Tuning a nanobody against a PIN family toxin

The surface covered in this design run was mostly helical, with a short stretch of loop alongside, and it mixed hydrophobic side chains with polar and charged ones. It belongs to the PIN family toxin component of a toxin-antitoxin system from Pseudomarimonas arenosa.

The target sequence: MIDSNVWLDLLLFKDPRCAALRLAIERGDLQPLSNADCQSEWLRVLHYPALSLSDDQRAGLITAQADWVRLIASADTAGPRPANPRCRDPDDQKFLDLAVEQRANFLFSRDRALLRLSRRCQNAFQLWIGVPQDWPTDHHARLY

The starting binder, a nanobody of 112 residues: EVQLVESGGGLVQAGGSLRLSCVASGINISNQELAWYRQPPGNERDWVATILGSVTLYADSVKGRFTVSRDNAKNTLYLQMNSLEPEDTATYYCWDTQNKIWGQGTLVTVSS

This is the structural model for those sequences.
Amino acid sequence: MIDSNVWLDLLLFKDPRCAALRLAIERGDLQPLSNADCQSEWLRVLHYPALSLSDDQRAGLITAQADWVRLIASADTAGPRPANPRCRDPDDQKFLDLAVEQRANFLFSRDRALLRLSRRCQNAFQLWIGVPQDWPTDHHARLY
Amino acid sequence: EVQLVESGGGLVQAGGSLRLSCVASGINISNQELAWYRQPPGNERDWVATILGSVTLYADSVKGRFTVSRDNAKNTLYLQMNSLEPEDTATYYCWDTQNKIWGQGTLVTVSS
Repeated sequence: MIDSNVWLDLLLFKDPRCAALRLAIERGDLQPLSNADCQSEWLRVLHYPALSLSDDQRAGLITAQADWVRLIASADTAGPRPANPRCRDPDDQKFLDLAVEQRANFLFSRDRALLRLSRRCQNAFQLWIGVPQDWPTDHHARLY
Repeated sequence: EVQLVESGGGLVQAGGSLRLSCVASGINISNQELAWYRQPPGNERDWVATILGSVTLYADSVKGRFTVSRDNAKNTLYLQMNSLEPEDTATYYCWDTQNKIWGQGTLVTVSS
């Protein structure tokens, strides 16, 4: 799972701190997931006046993000689930809910409200929540 | 097999209106991120609008004049084009962002 701000870091700002995450997606080692609610936020973010995006830049970002994500139909994948942890920021709850529902291993975010849940989500759902630069990639490959 | 078929193009005078349709088969459009693009004669395809769920996003050049919508029961994407200008003359395509499928296009000609 990747929140909208990390999508901007990956695709618009090309932040070098996202290099490990970018390579993992490009190699097929990670599959980003999204749904209608998360994609709707992404599309809304691309319209923020502060980003000053041209029509070509918006179209490029829409295409690039859609090339990497798998869009989950909630009616087709919805099932019984335990009560999800509550995020203090209701706008971020959708990312957490999808990550738990799909049994995702990783939720990449810079949002403090999500980051604060990291220990609880790791214990309850084996869900790592963190910033891209803290992602523990190489240690897992060496531990068989 | 996923297919997209556009219709509703034609000749219209400046200031006029047209409604384009894109009928989808092989997919359920209610779950898809869909878009309209247009290709002016001798130019590249330009993005026009995107729809996913209840969210719509428009190119600045068409904002306020064009409206994207869908009818899930008919599995059809629409583009309502109002206050048409000669610069809107293009072949219009619908696009499924997840499946990476283009329609065949429908020509819109706006005469001055």

Residues are numbered sequentially along each chain, not by an antibody scheme. A script chose the mutations and made each variant from the best design so far, called the parent. All structures and binding effects here are computed estimates that experiments would have to confirm.

The first variant changed Q to F at position 98, in CDR3. The starting design could not be placed reliably on the target, so Q98 had no contacts to describe. The variant was predicted to bind far more avidly, and it became the parent. F98 settled against target Q39, A66, V69 and L71. This mostly hydrophobic patch probably suited an aromatic ring much better than a polar amide, giving the nanobody an anchor.

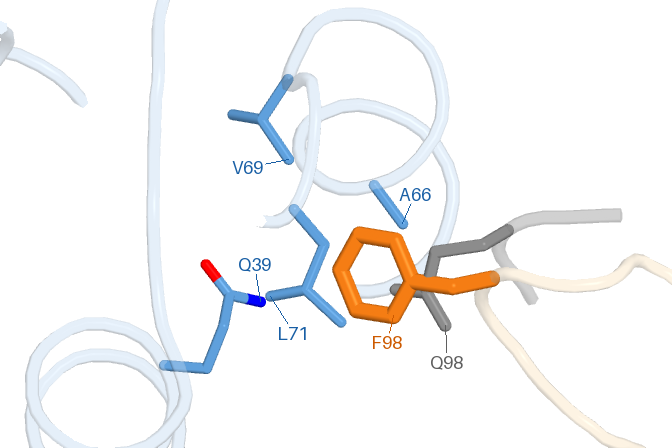
Q to F at position 98, with the old side chain in gray, the new one in orange, and target Q39, A66, V69 and L71 in blue. Throughout, dashed lines are the polar contacts of just the one model drawn; only those that persist from model to model count as bonds in the text.

Next came N to D at position 31, a CDR1 site with no consistent target contact. The mutation was computed to be neutral for binding, and the parent stayed. D31 found no steady partner either, so its charge presumably had little to act on.

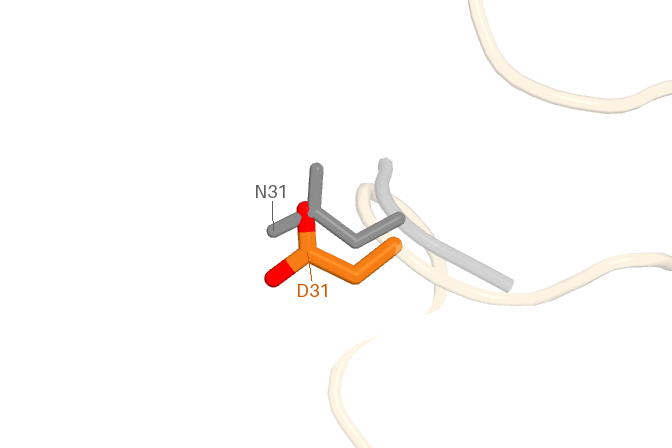
N to D at position 31, with no target residue near enough to draw.

Also in CDR1, E to D at position 33 shortened a side chain that hydrogen bonded to target Q39 and lay against L43. The prediction was for far weaker binding than the parent's. The variant had no dependable placement. Aspartate may have held its charge near the hydrophobic target L43 without reaching a partner to compensate.

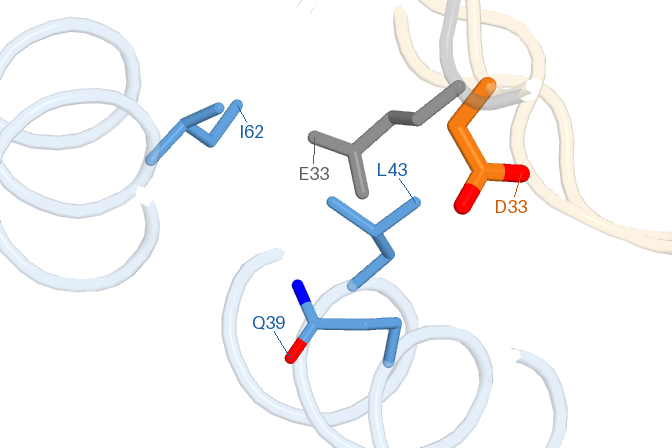
E to D at position 33, beside target Q39, L43 and I62.

One variant combined E to Y at position 33 with K to V at position 100. E33 had touched target Q39 and L43, while K100, in CDR3, formed a salt bridge with target D67. Expected binding was far weaker than the parent's, and no convincing complex emerged. The lost salt bridge or the bulky tyrosine could have been responsible, but the pair did not separate them.

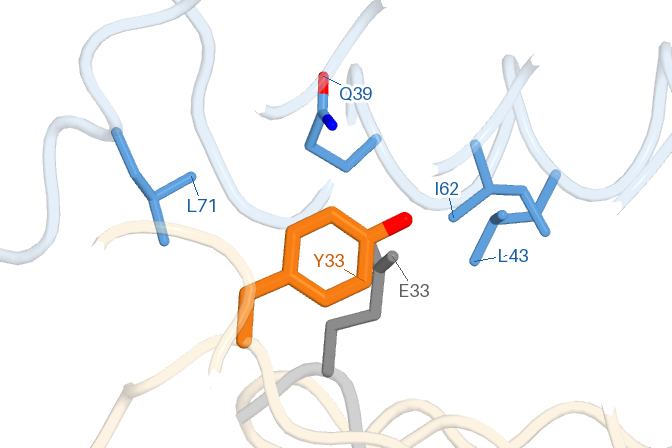
E to Y at position 33, with target Q39, L43, I62 and L71.

In CDR2, L to F at position 57 enlarged a residue resting on target L46, H47 and R58. This variant was predicted to bind less avidly than the parent. F57 met target L43, R44 and H47. Binder L52 gained target A36, but binder E33 and T50 lost target L43, binder W47 lost target D55, and binder D46 came near the similarly charged target D56. The ring seemed to fit only by disturbing its neighbors.

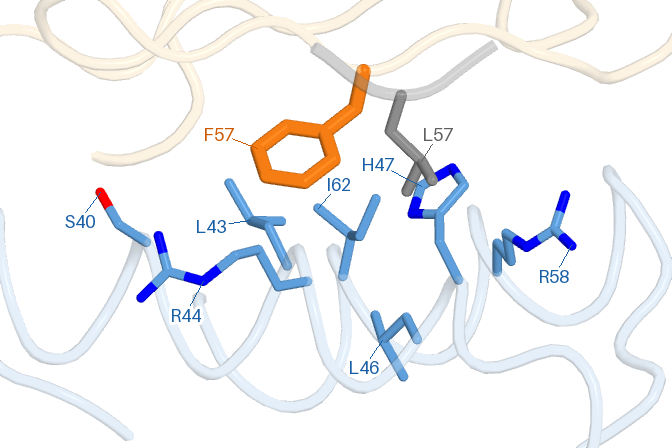
L to F at position 57, among target L43, R44, L46, H47 and R58.

Another pair joined A to H at position 59 with K to E at position 100. A59, in CDR2, had sat against target D55, and K100 had paired with target D67. Together the mutations were predicted to be highly unfavorable for binding, and the nanobody's placement became uncertain. Glutamate facing target D67 would plausibly turn attraction into repulsion, though the larger histidine may also have contributed.

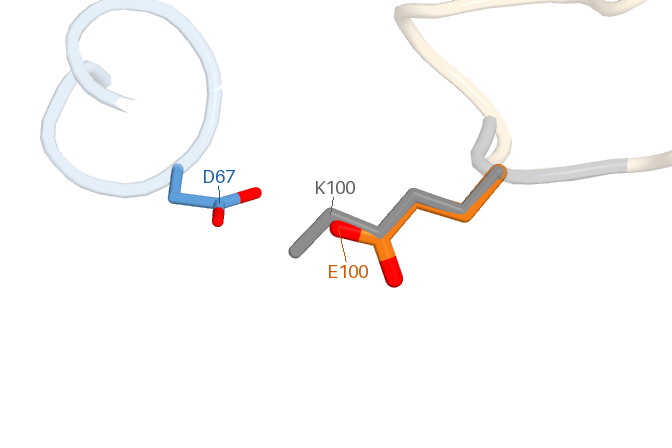
K to E at position 100, shown with target D67.

A to K at position 59 then changed only the small residue beside target D55. Modelled binding was far weaker than the parent's. Yet K59 kept that contact and formed a salt bridge with target D56, while binder Y37 and S61 gained hydrogen bonds to target T63 and D55, respectively. The losses apparently mattered more: binder W47 came away from target D55 and R58, and binder E33 from target L43. A new salt bridge need not repay disrupted packing.

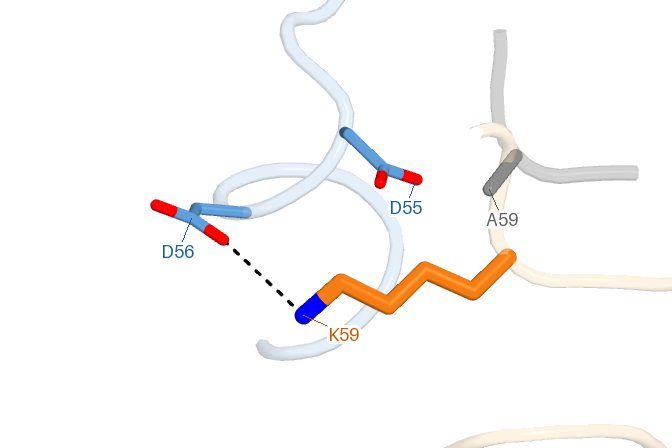
A to K at position 59, next to target D55 and D56.

V to Y at position 55 arrived together with T to M at position 97. V55, in CDR2, had leaned on target S40, L43 and R44, whereas T97, in CDR3, only grazed target I62 and A66. Binding was expected to be far weaker than the parent's. With no reliable complex to inspect, crowding was a reasonable guess, but it could not be assigned to either enlarged side chain.

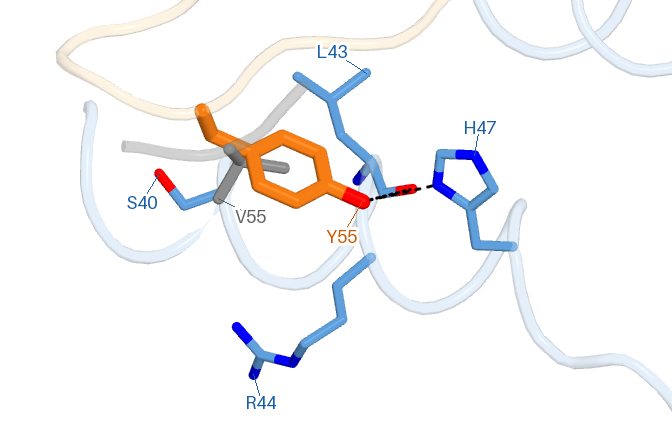
V to Y at position 55, with target S40, L43, R44 and H47.

L to R at position 52 replaced a CDR2 leucine that touched target Q39 and L43. The variant was predicted to bind far less avidly than the parent, and it lacked a well-defined position on the target. A long, charged side chain was probably hard to accommodate so close against the helix.

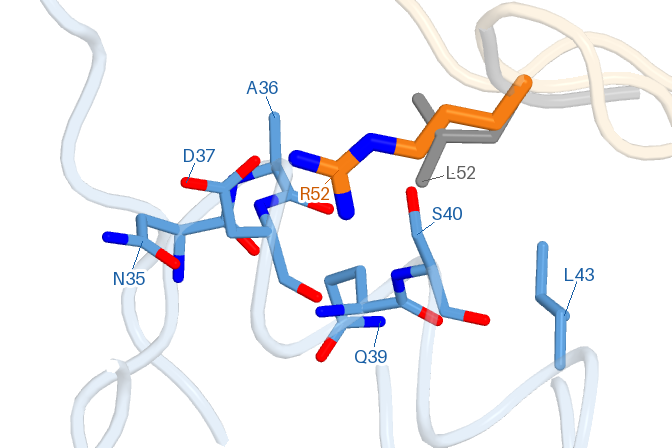
L to R at position 52, near target A36, Q39, S40 and L43.

L to A at position 57 trimmed the side chain lying on target L46, H47 and R58. The mutation was computed to be unfavorable for binding. The nanobody sat differently, with A57 against target S40 and L43. Since phenylalanine had also fared worse, leucine appeared to offer a suitable size and shape between the two.

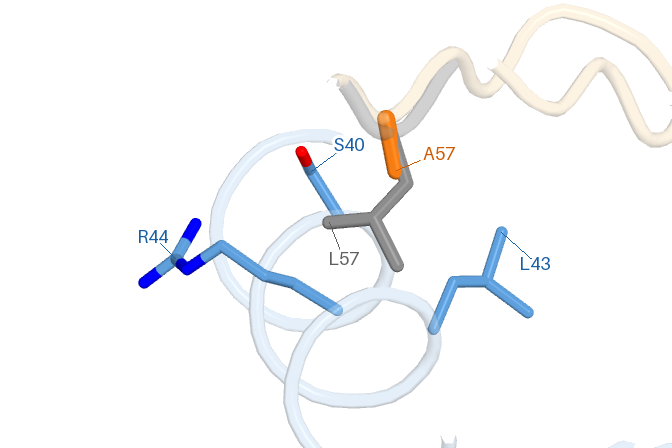
L to A at position 57, shown with target S40, L43 and R44.

T to I at position 97 altered the residue that brushed target I62 and A66. Predicted binding was on par with that of the parent, which was retained. I97 touched the same residues just as lightly, although binder T50 gained contact with target I62. Extra hydrophobic surface probably offered little where so little of it was buried.

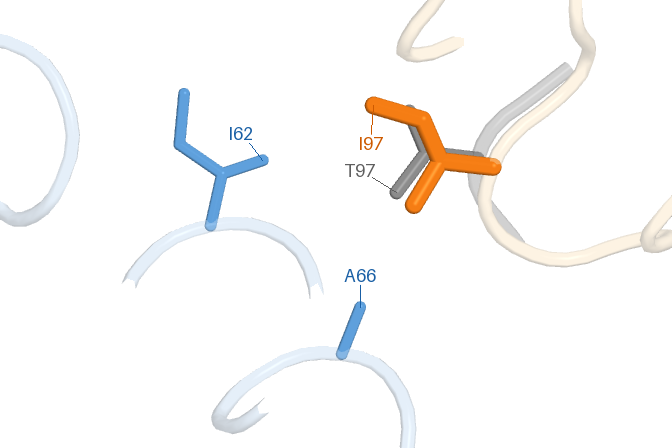
T to I at position 97, beside target I62 and A66.

Y to F at position 58 removed the hydroxyl from a CDR2 residue in glancing contact with target R58. Expected binding was about the same as the parent's, and the mutation was not kept. F58 remained marginal, while binder L52 picked up target A36. The hydroxyl seemed to contribute little.

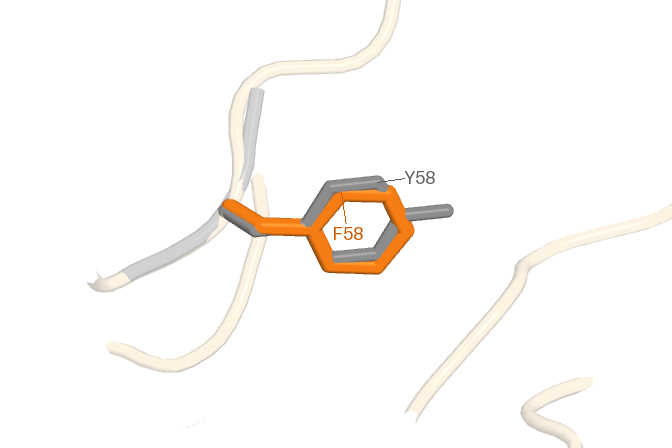
Y to F at position 58, with no target residue within drawing distance.

The next variant paired E to L at position 33 with V to E at position 55. E33 had engaged target Q39 and L43, and V55 had touched target S40, L43 and R44. It was predicted to bind about as well as the parent, so neither mutation was carried forward. L33 kept target L43 but lost the hydrogen bond to Q39, while E55 kept valine's contacts and added a salt bridge with target R44. Contact with target I62 passed from binder W47 to T50. Gains and losses may have cancelled.

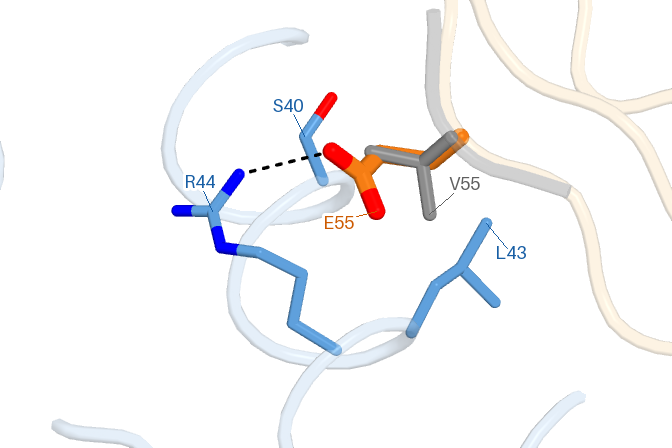
V to E at position 55, with target S40, L43 and R44.

L to V at position 52 shortened the leucine that lay against target Q39 and L43. The mutation was predicted to be favorable for binding, and this variant became the parent. V52 nestled against target A36, Q39, S40 and L43, with a backbone hydrogen bond to S40. Binder N31 and K63 gained hydrogen bonds to target S74 and H47, respectively, although binder E33 lost target L43. The compact side chain probably let CDR2 sit closer to the helix.

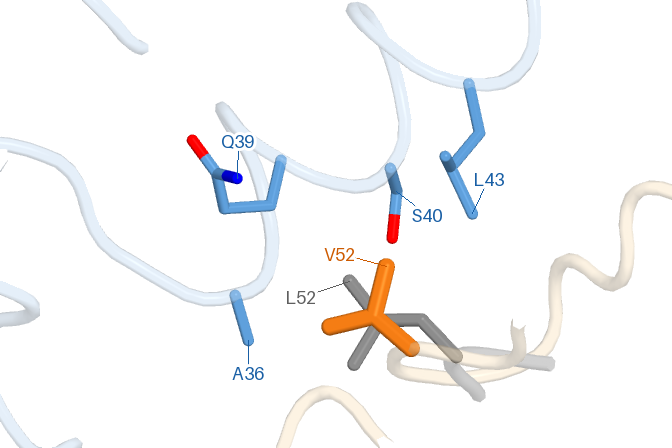
L to V at position 52, among target A36, Q39, S40 and L43.

On this parent, N to K at position 31 replaced the asparagine now hydrogen bonded to target S74. Modelled binding was on par with the parent's, and asparagine stayed. K31 only skimmed target A36, L71 and S74, and the bond from binder K63 to target H47 disappeared. Neither hydrogen bond seemed essential.

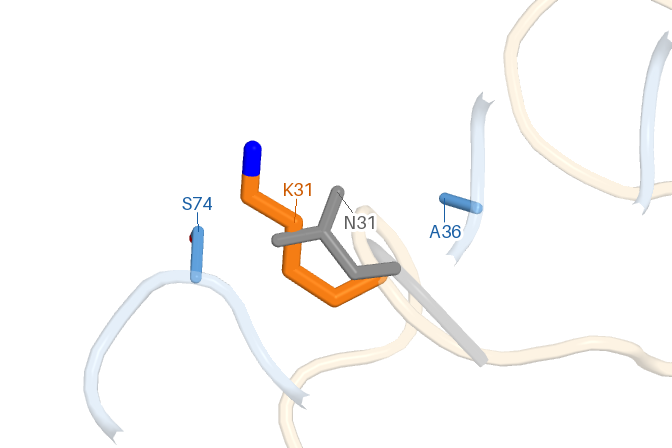
N to K at position 31, near target A36 and S74.

E to Q at position 33 was then combined with V to Y at position 55. In the parent, E33 hydrogen bonded to target Q39, and V55 touched target S40, L43 and R44. Binding was expected to be stronger than the parent's, and both mutations were kept. Q33 preserved the hydrogen bond without a charge, Y55 lay against target L43 and R44, and binder S61 gained a backbone hydrogen bond to target D55. Either the neutral amide or the broad ring could have helped. Y55 had fared badly alongside M97 in an earlier parent, so that result probably reflected the methionine or the different surroundings.

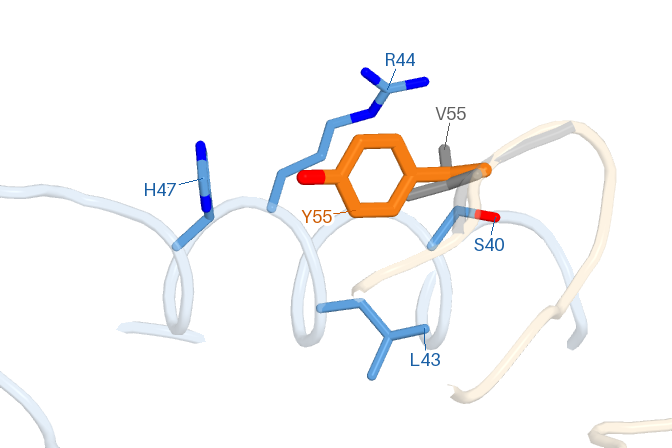
V to Y at position 55, beside target S40, L43, R44 and H47.

That variant was the best design overall, predicted to bind far better than the start and modelled with a confident interface. It carried Q to F at position 98, L to V at position 52, E to Q at position 33 and V to Y at position 55.

Its sequence: EVQLVESGGGLVQAGGSLRLSCVASGINISNQQLAWYRQPPGNERDWVATIVGSYTLYADSVKGRFTVSRDNAKNTLYLQMNSLEPEDTATYYCWDTFNKIWGQGTLVTVSS

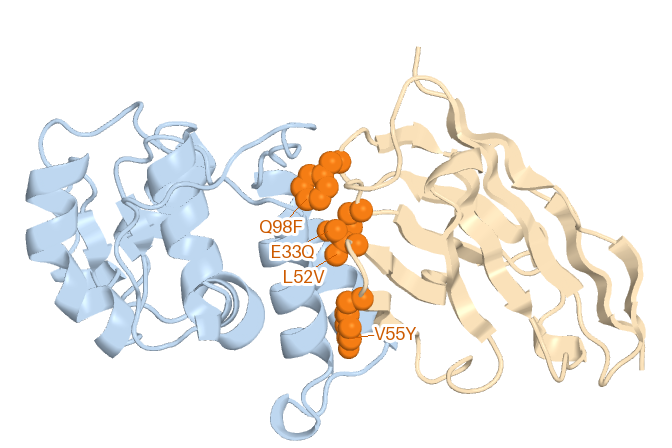
The whole final complex, with the target in pale blue, the binder in pale orange and the side chains that differ from the start as orange spheres.

For this target, the predictions favored an aromatic anchor at binder position 98, against target A66, V69 and L71. Around target L43, they favored carefully sized hydrophobic residues: valine at 52 and leucine at 57, supported by binder T50. Glutamine at 33 and tyrosine at 55 were favored as a pair. The rest of the modelled interface included binder W47 against target D55, R58, A59 and I62, with salt bridges from binder D60 to target R58 and from binder K100 to target D67.

The predictions argued against aspartate at binder position 33, arginine at 52, phenylalanine or alanine at 57, and lysine in place of the small alanine at 59. Keeping binder K100 looked prudent, although it was never changed alone. The single mutations at binder positions 31, 58 and 97, on the fringe of the interface, made little predicted difference.